Q: How does a binder cover a helical surface where nonpolar side chains, which favor burial, lie among glutamines and glutamates, which need water or a polar partner? The target is a DUF4376 domain-containing protein from Rhizobium, and the design is an 80-residue minibinder.

Target: MLFKVTADLTLERLQAQAYIDKQTGDARGLFLTLAPGQAAVYAQKRREAQLIVADRQQGANVPEGETPHITVEATENGVSRFEKAVEILTRDQHWKVGSQMIEALRRSAKAALAAAKTASEIRAACEIDWQAVRAYAHF

Starting binder: SEEAKKLLEAKTQMLADFTSKLIRLIADSNPEVAEEYQEKLDAIMAEDSEDRLIIIGKLMKEAKQALKKLIKADKEADKQ

A model of the two together, with the target as the first chain:
């Protein structure tokens, strides 16, 4: 009896871990759509944007060769590098806060799963309330 | 919990700090508009609202749009 209950809960825990991870990914998708390999590109754009905004003359003293990603995007969008840099940093800040909200809910769910001793408790650990994240993401 | 409260305050402060940076950039073009946003930010930070994180997020986006508008207005003035 004891071993059957343990074996059933083992599979159910694995499935619960996967479901928490799926929900977490869906929540992150509200802020950013990241294809594999795009994290380095976003990090580079953030660094370029920081250089431009740090310049006291709105990027005029930052050579375009030092901001290649923003230079191309600003040209394509018909905006200044400074306007593009402000947009990128504002989006990055929105994502940083959203990411921390999501991670807190993910960690809380995984802690509840680790403490769960019944199938009902395992299922309850996966019932994550994403309402605050969704409300925040729309701004 | 105490940890949840600390995390919420940290997120709120992150948004407030960045919004302050946007306001300083606005002040370079239009100090009166910057003052309006600073008063709004101060009022939000003074209230212990359950929705404060969302309200500051809205203000941050509004401040970014105000700065964008000022940049465009400066470009149009330079054409004359």
């Amino acid at each position: 009896m004891l071993f059957k209950v343990t074996a059933d809960l083992t599979l159910e825990r694995l499935q619960a871990q996967a479901y928490i991870d799926k929900q977490t990914g869906d929540a992150r998708g509200l802020f950013l759509t990241l294809a594999p390999g795009q994290a380095a590109v976003y990090a580079q754009k953030r660094r370029e944007a920081q250089l431009i905004v740090a310049d006291r003359q709105q990027g005029a003293n930052v050579p375009e060769g030092e901001t290649p990603h923003i230079t191309v995007e600003a040209t394509e969008n018909g905006v200044s590098r400074f306007e593009k840099a402000v947009e990128i940093l504002t989006r990055d800040q929105h994502w940083k806060v959203g990411s921390q909200m999501i991670e807190a809910l993910r960690r809380s769910a995984k802690a509840a799963l680790a403490a769960a001793k019944t199938a009902s408790e395992i299922r309850a650990a996966c019932e994550i309330d994403w309402q605050a994240v969704r409300a925040y993401a729309h701004f | 919990s105490e940890e949840a409260k600390k995390l919420l305050e940290a997120k709120t402060q992150m948004l407030a700090d960045f919004t302050s940076k946007l306001i300083r950039l606005i002040a370079d073009s239009n100090p009166e508009v910057a003052e309006e946003y600073q008063e709004k930010l101060d009022a939000i930070m003074a209230e212990d609202s359950e929705d404060r994180l969302i309200i500051i997020g809205k203000l941050m986006k509004e401040a970014k749009q105000a700065l964008k508008k000022l940049i465009k207005a400066d470009k149009e003035a330079d054409k004359q």

A: It lays its first and third helices against that surface. Each step edits the binder and is compared with the working design, the best one so far. All structures and outcomes here are computed predictions, not measurements, and real binding may differ.

Q: Does Lys75Arg disrupt the binder's association with the target?

A: No, it is predicted to promote association. On helix 3, Lys75 only grazes target Gly78, Val79 and Ser80, whereas arginine forms a salt bridge with target Glu83. Binder Ile54 also gains contact with target Ala135. Which change matters, if either, is uncertain. Arg75 joins the working design.

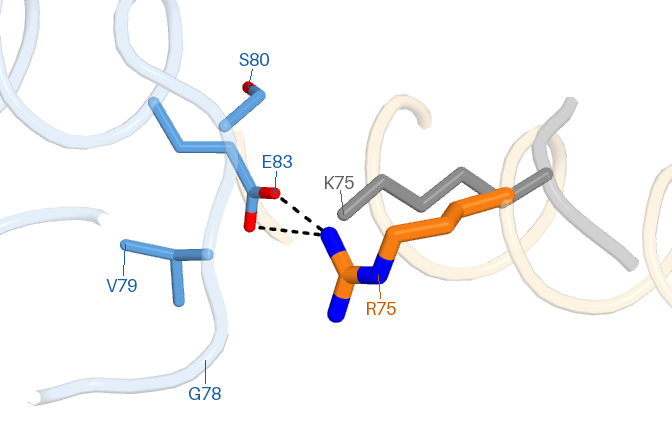
Lys75Arg, with the old side chain in gray, the new in orange, and target Gly78, Val79, Ser80 and Glu83 in blue. Throughout, dashed lines are the polar contacts of just the one model drawn; the text goes by what most predictions agree on, which may be fewer bonds.

Q: How does Arg75His change affinity?

A: Predicted affinity is probably unchanged. Histidine gives up the salt bridge to target Glu83 and finds no lasting partner, which suggests that the bridge itself is dispensable. Arg75 stays.

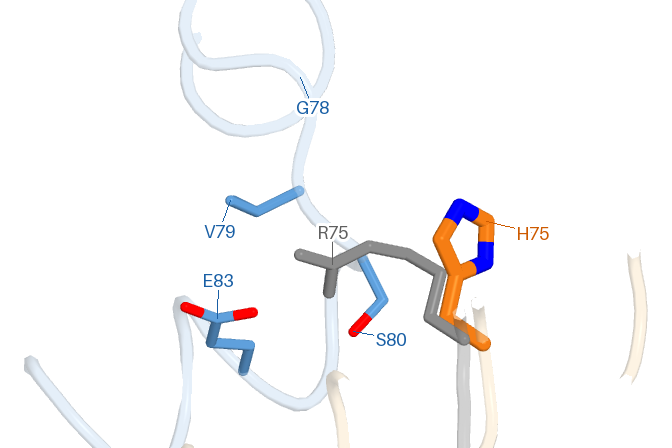
Arg75His beside target Gly78, Val79, Ser80 and Glu83.

Q: Is Phe18Met predicted to improve on the working design?

A: No, it is a large step backward. Phe18, on helix 1, rests against target Leu89, Thr90 and Gln93. With methionine, the binder cannot be placed reliably on the target. A flexible chain seems a poor substitute for the broad, rigid ring, so Phe18 stays.

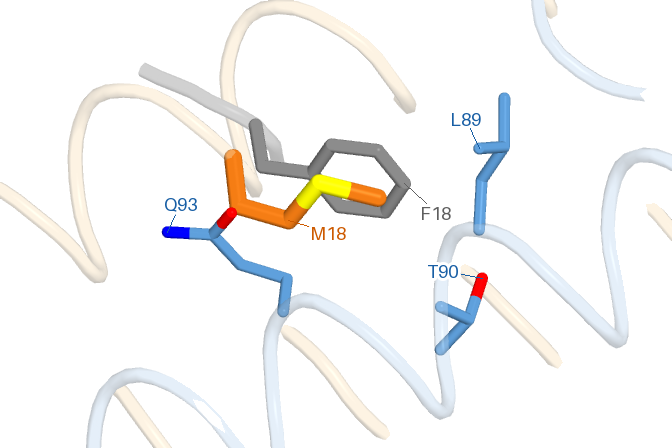
Phe18Met with target Leu89, Thr90 and Gln93.

Q: Would swapping in Lys11Leu improve our hit?

A: Yes, the predicted improvement is large. Lys11, on helix 1, lies against target Val97, Gln100 and Met101, and leucine keeps the Val97 and Gln100 contacts. Binder Leu53 loses touch with target Tyr136. Since no contact is added, the benefit plausibly comes from removing a charge from a largely nonpolar patch. Leu11 is carried forward.

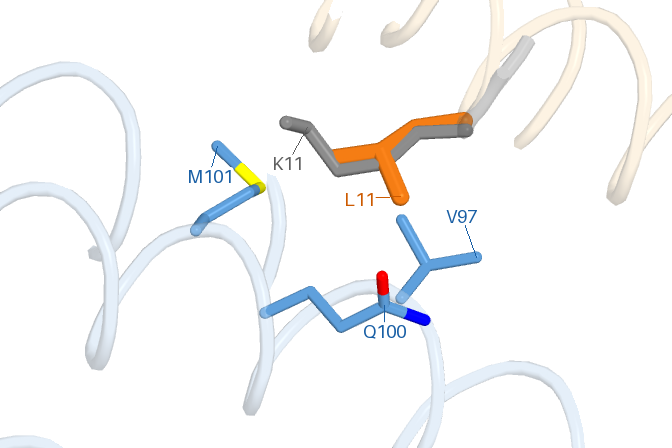
Lys11Leu with target Val97, Gln100 and Met101.

Q: Could Leu7Lys cost the binder some of its grip?

A: Yes, the modelled grip loosens. Leu7, on helix 1, just brushes target Gln100 and Ala104, and lysine makes no stable contact. So small a loss hardly explains the result. Leu7 is retained.

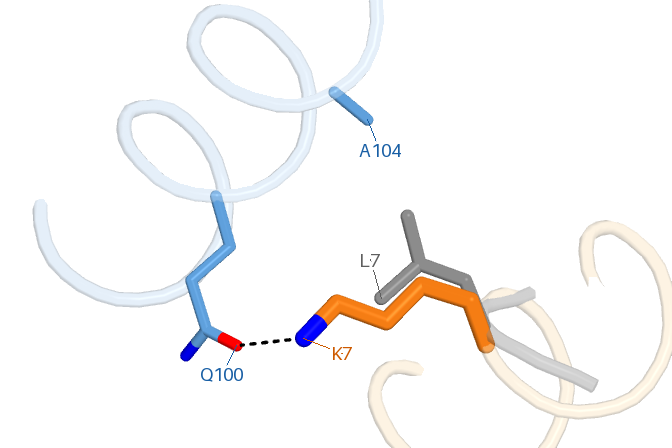
Leu7Lys near target Gln100 and Ala104.

Q: Does Lys61Arg disrupt association?

A: No, predicted association is essentially unaffected. Both side chains reach from helix 3 to target Phe139, and arginine adds a hydrogen bond to the backbone of target His138. That bond may merely replace one to water. Lys61 stays.

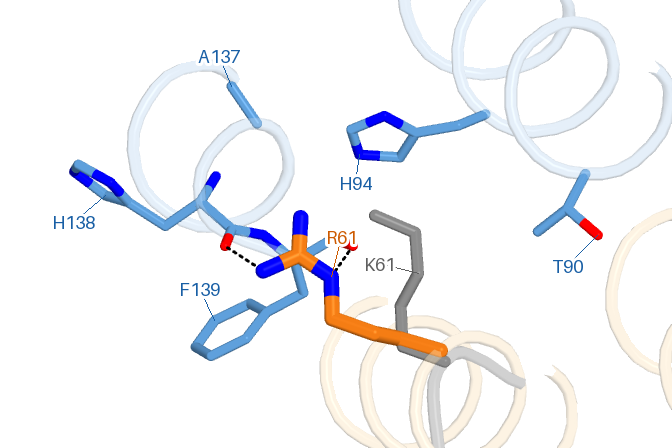
Lys61Arg with target residues including His138 and Phe139.

Q: What does Leu15Ile do to affinity?

A: It probably leaves computed affinity unchanged. Either isomer, on helix 1, sits against target Val97 and Tyr136, so the patch appears to accept both shapes. Binder Leu53 regains contact with target Tyr136 without evident benefit. Leu15 remains.

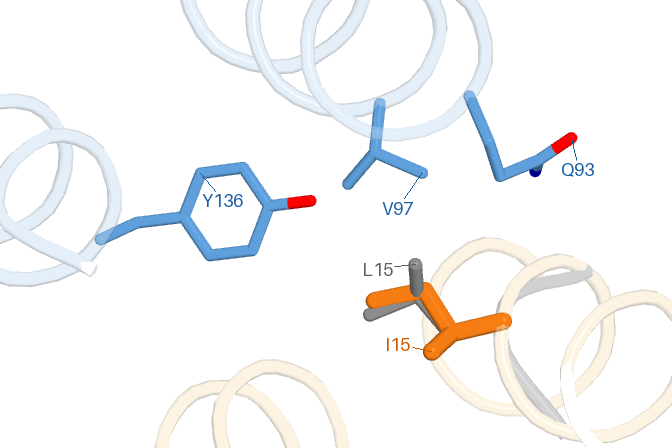
Leu15Ile with target Gln93, Val97 and Tyr136.

Q: Is the Lys21Leu variant expected to be an improvement?

A: No, it is predicted to be roughly equal. This helix 1 position only skims target Val53 with either side chain, so leucine presumably has little to bury. Binder Met14 gains a backbone hydrogen bond with target Gln93, but the edit is not kept.

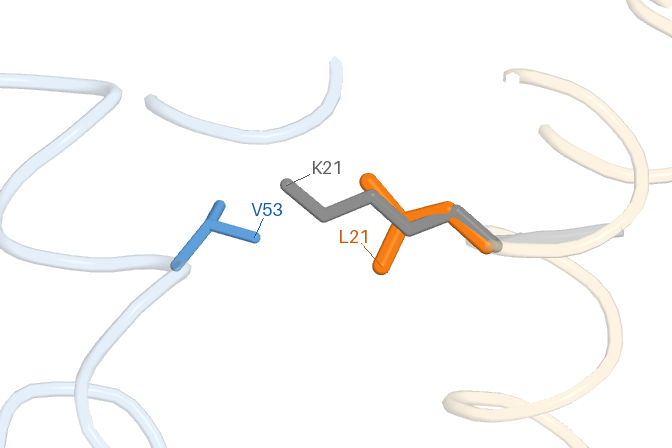
Lys21Leu near target Val53.

Q: Would Leu7Ile together with Lys58Leu give us a better hit?

A: No, the prediction is a setback. Ile7 settles against target Ala104, which Leu7 only brushed, while Leu58, on helix 3, meets target Phe139 as lysine did. Binder Leu11 also gains target Met101. These contacts do not explain the decline, and neither edit can be blamed alone. Both are dropped.

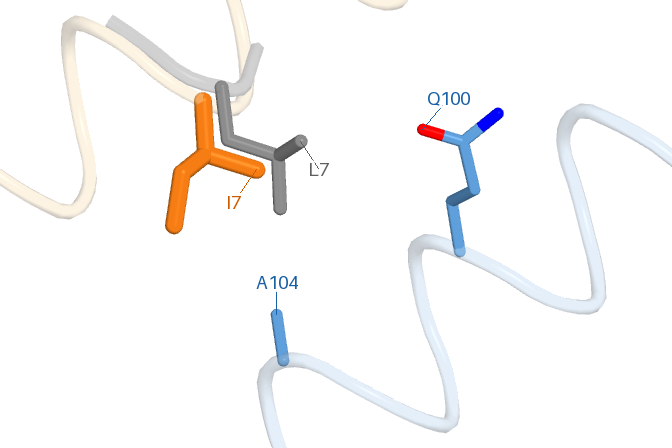
Leu7Ile near target Gln100 and Ala104.

Q: Could Leu53Ala loosen the binder's grip?

A: Yes, the grip is predicted to weaken. Leu53, on helix 3, presses against target Met101, whereas alanine scarcely reaches that residue or target Tyr136. A lone methyl group probably leaves this nonpolar area underfilled. Leu53 stays.

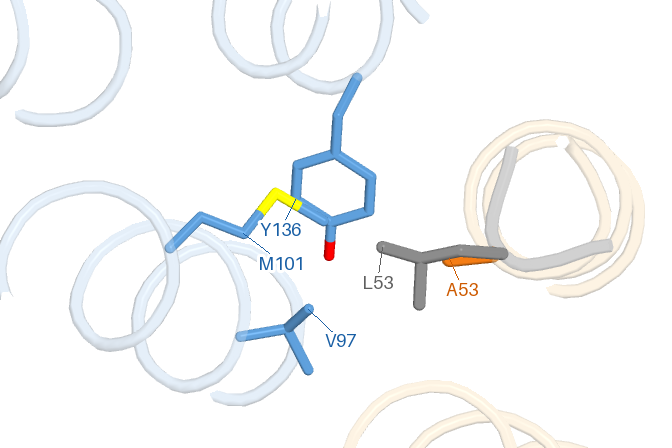
Leu53Ala with target Val97, Met101 and Tyr136.

Q: Do Met14Ser and Lys72Arg together disrupt association?

A: No, they are predicted to promote it. On helix 1, Met14 leans on target Val97, while serine instead hydrogen bonds with target Gln93, including through a backbone contact. On helix 3, Lys72 has no regular partner, while arginine lies against target Glu83 and forms a salt bridge. Either polar match could help, but their effects cannot be separated. Both edits enter the working design.

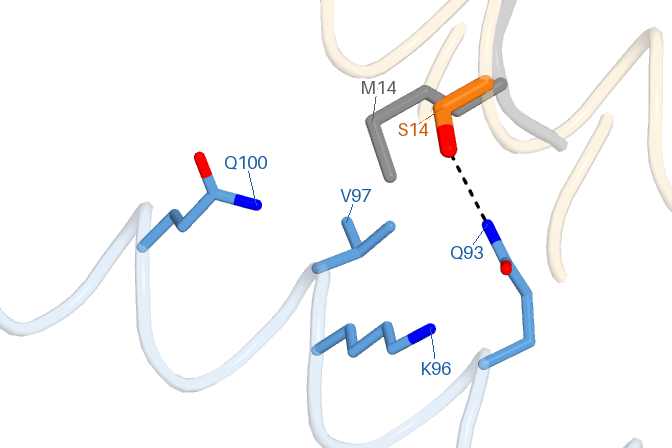
Met14Ser with target Gln93, Lys96, Val97 and Gln100.

Q: How does Phe18Val change affinity?

A: It probably lowers it sharply, by the prediction. The ring that covered target Leu89, Thr90 and Gln93 is gone, and no dependable bound arrangement emerges. Valine and methionine are both nonpolar, so the site seems to need phenylalanine's size and shape too. Phe18 stays.

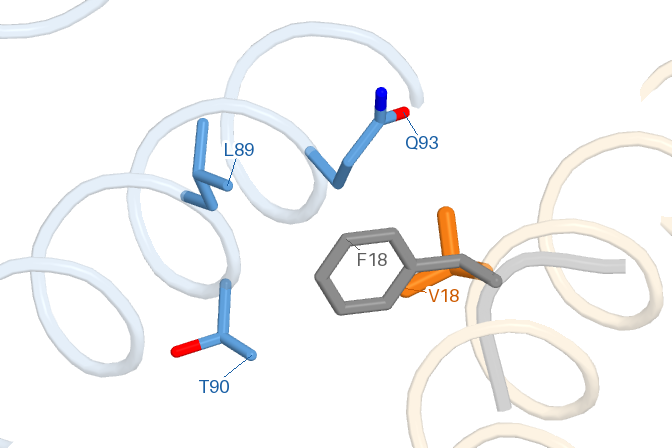
Phe18Val with target Leu89, Thr90 and Gln93.

Q: Is Lys58Met predicted to beat the working design?

A: No, they come out about level. Methionine touches target Phe139 just as lysine does, suggesting that this contact uses lysine's hydrocarbon stem more than its charge. Lys58 remains.

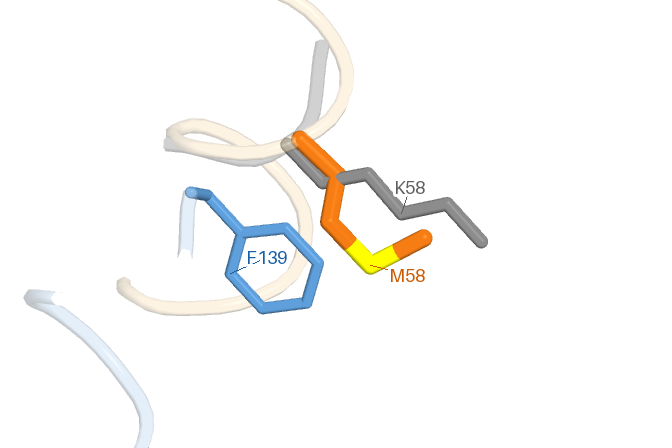
Lys58Met beside target Phe139.

Q: Would switching to Leu67Arg improve our hit?

A: No, it is a large predicted setback. Leu67, on helix 3, covers target Val86, and arginine trades that for a salt bridge with target Glu83. Binder Leu25 picks up Val86, but binder Lys68 and Ile71 lose their packing against target Glu83 and Phe82 respectively, and binder Ser14 loses its backbone bond with target Gln93. A charge here appears to unsettle the surrounding fit. Leu67 is kept.

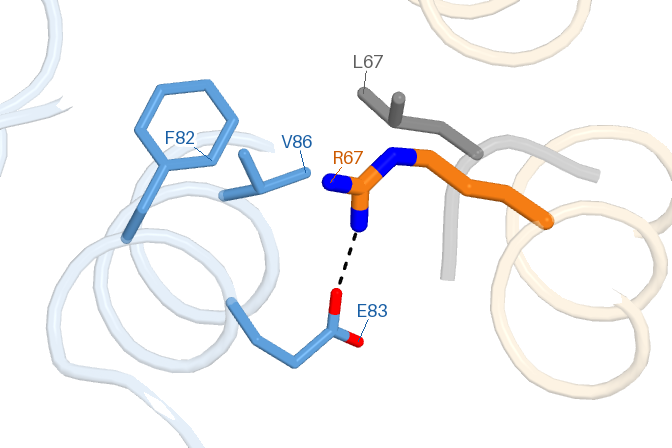
Leu67Arg with target Phe82, Glu83 and Val86.

Q: Could Lys58Trp cost some grip?

A: No, the modelled grip stays much as before. Tryptophan rests on target Phe139, like lysine, and its larger surface finds no further partner. The position seems tolerant, and Lys58 stays.

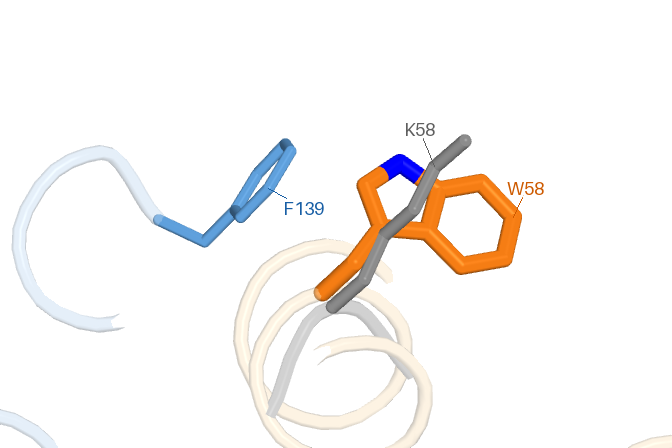
Lys58Trp beside target Phe139.

Q: Does Leu11Ala combined with Arg75Lys disrupt association?

A: No, computed association is about the same. Ala11 keeps target Gln100 but loses Val97. Arg75, which in the working design now touches target Val79 and hydrogen bonds to the backbone of target Gly78, gives way to a lysine that grazes target Ser80.

Elsewhere, binder Ala4 gains target Ala104, and binder Leu7 gains target Gln100 and Glu103, while binder Leu15 and Ile54 lose target Tyr136 and Ala135 respectively. These shifts may offset one another, so neither edit is shown to be neutral alone. Leu11 and Arg75 remain.

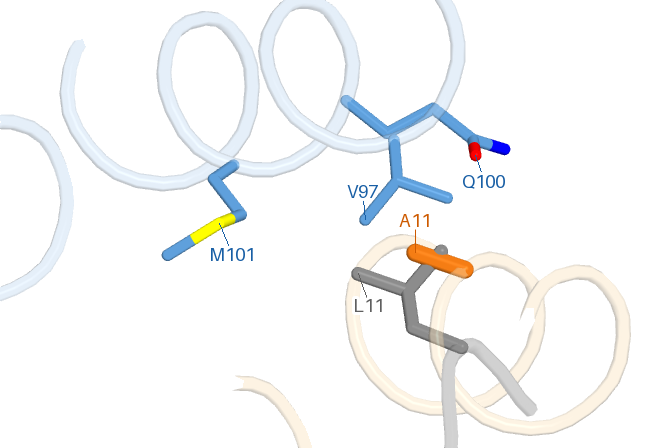
Leu11Ala with target Val97, Gln100 and Met101.

Q: How does Met60Val affect affinity?

A: Expected affinity is probably unchanged. Met60, on helix 3, spans target Thr90, Gln93 and His94, while valine hardly reaches Thr90. Binder Leu25 gains target Val53, and binder Ser14 loses its backbone bond with target Gln93. The contacts leave this tolerance unexplained. Met60 stays.

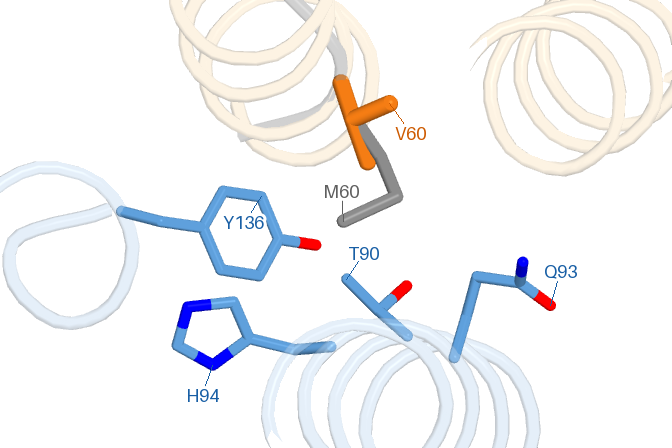
Met60Val with target Thr90, Gln93, His94 and Tyr136.

Q: With binder Ser14 and Arg72 now present, is Leu15Ile predicted to be an improvement?

A: No, it is again roughly equal. Isoleucine preserves the contacts with target Val97 and Tyr136, as might be expected of a nonpolar side chain of the same size. Leu15 is retained.

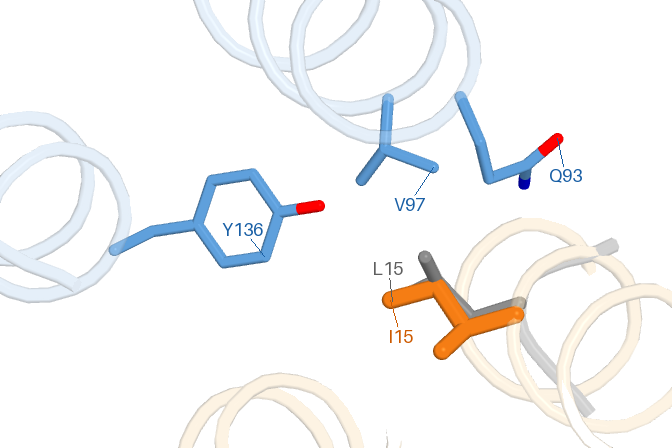
Leu15Ile beside target Gln93, Val97 and Tyr136.

Q: Which design comes out best overall?

A: The one carrying Lys11Leu, Met14Ser, Lys72Arg and Lys75Arg. It is predicted to be far better than the start, and its interface is modelled with confidence.

Final binder: SEEAKKLLEALTQSLADFTSKLIRLIADSNPEVAEEYQEKLDAIMAEDSEDRLIIIGKLMKEAKQALKKLIRADREADKQ

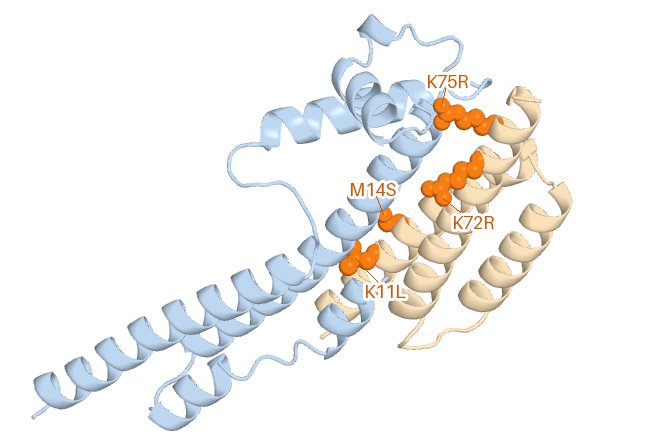
The final complex, with the target pale blue, the binder pale orange, and side chains that differ from the start as orange spheres.

Q: What does this target want from a binder?

A: The predictions favor a well-fitted nonpolar core. That means phenylalanine at binder position 18, against target Leu89, Thr90 and Gln93, with leucine at 67 on target Val86 and leucine at 53 by target Val97 and Met101. Position 11 does much better with leucine than lysine beside target Val97, and position 15 accepts leucine or isoleucine.

Around that core, they favor binder Ser14 and Arg72 as a pair, facing target Gln93 and Glu83, and arginine or histidine at 75. Single edits at binder positions 21, 58, 60 and 61 make little difference. The changes to avoid are replacing the ring at 18 with methionine or valine, shrinking Leu53, and putting a positive charge at 7, 11 or 67, even when, as at 67, it brings a new salt bridge.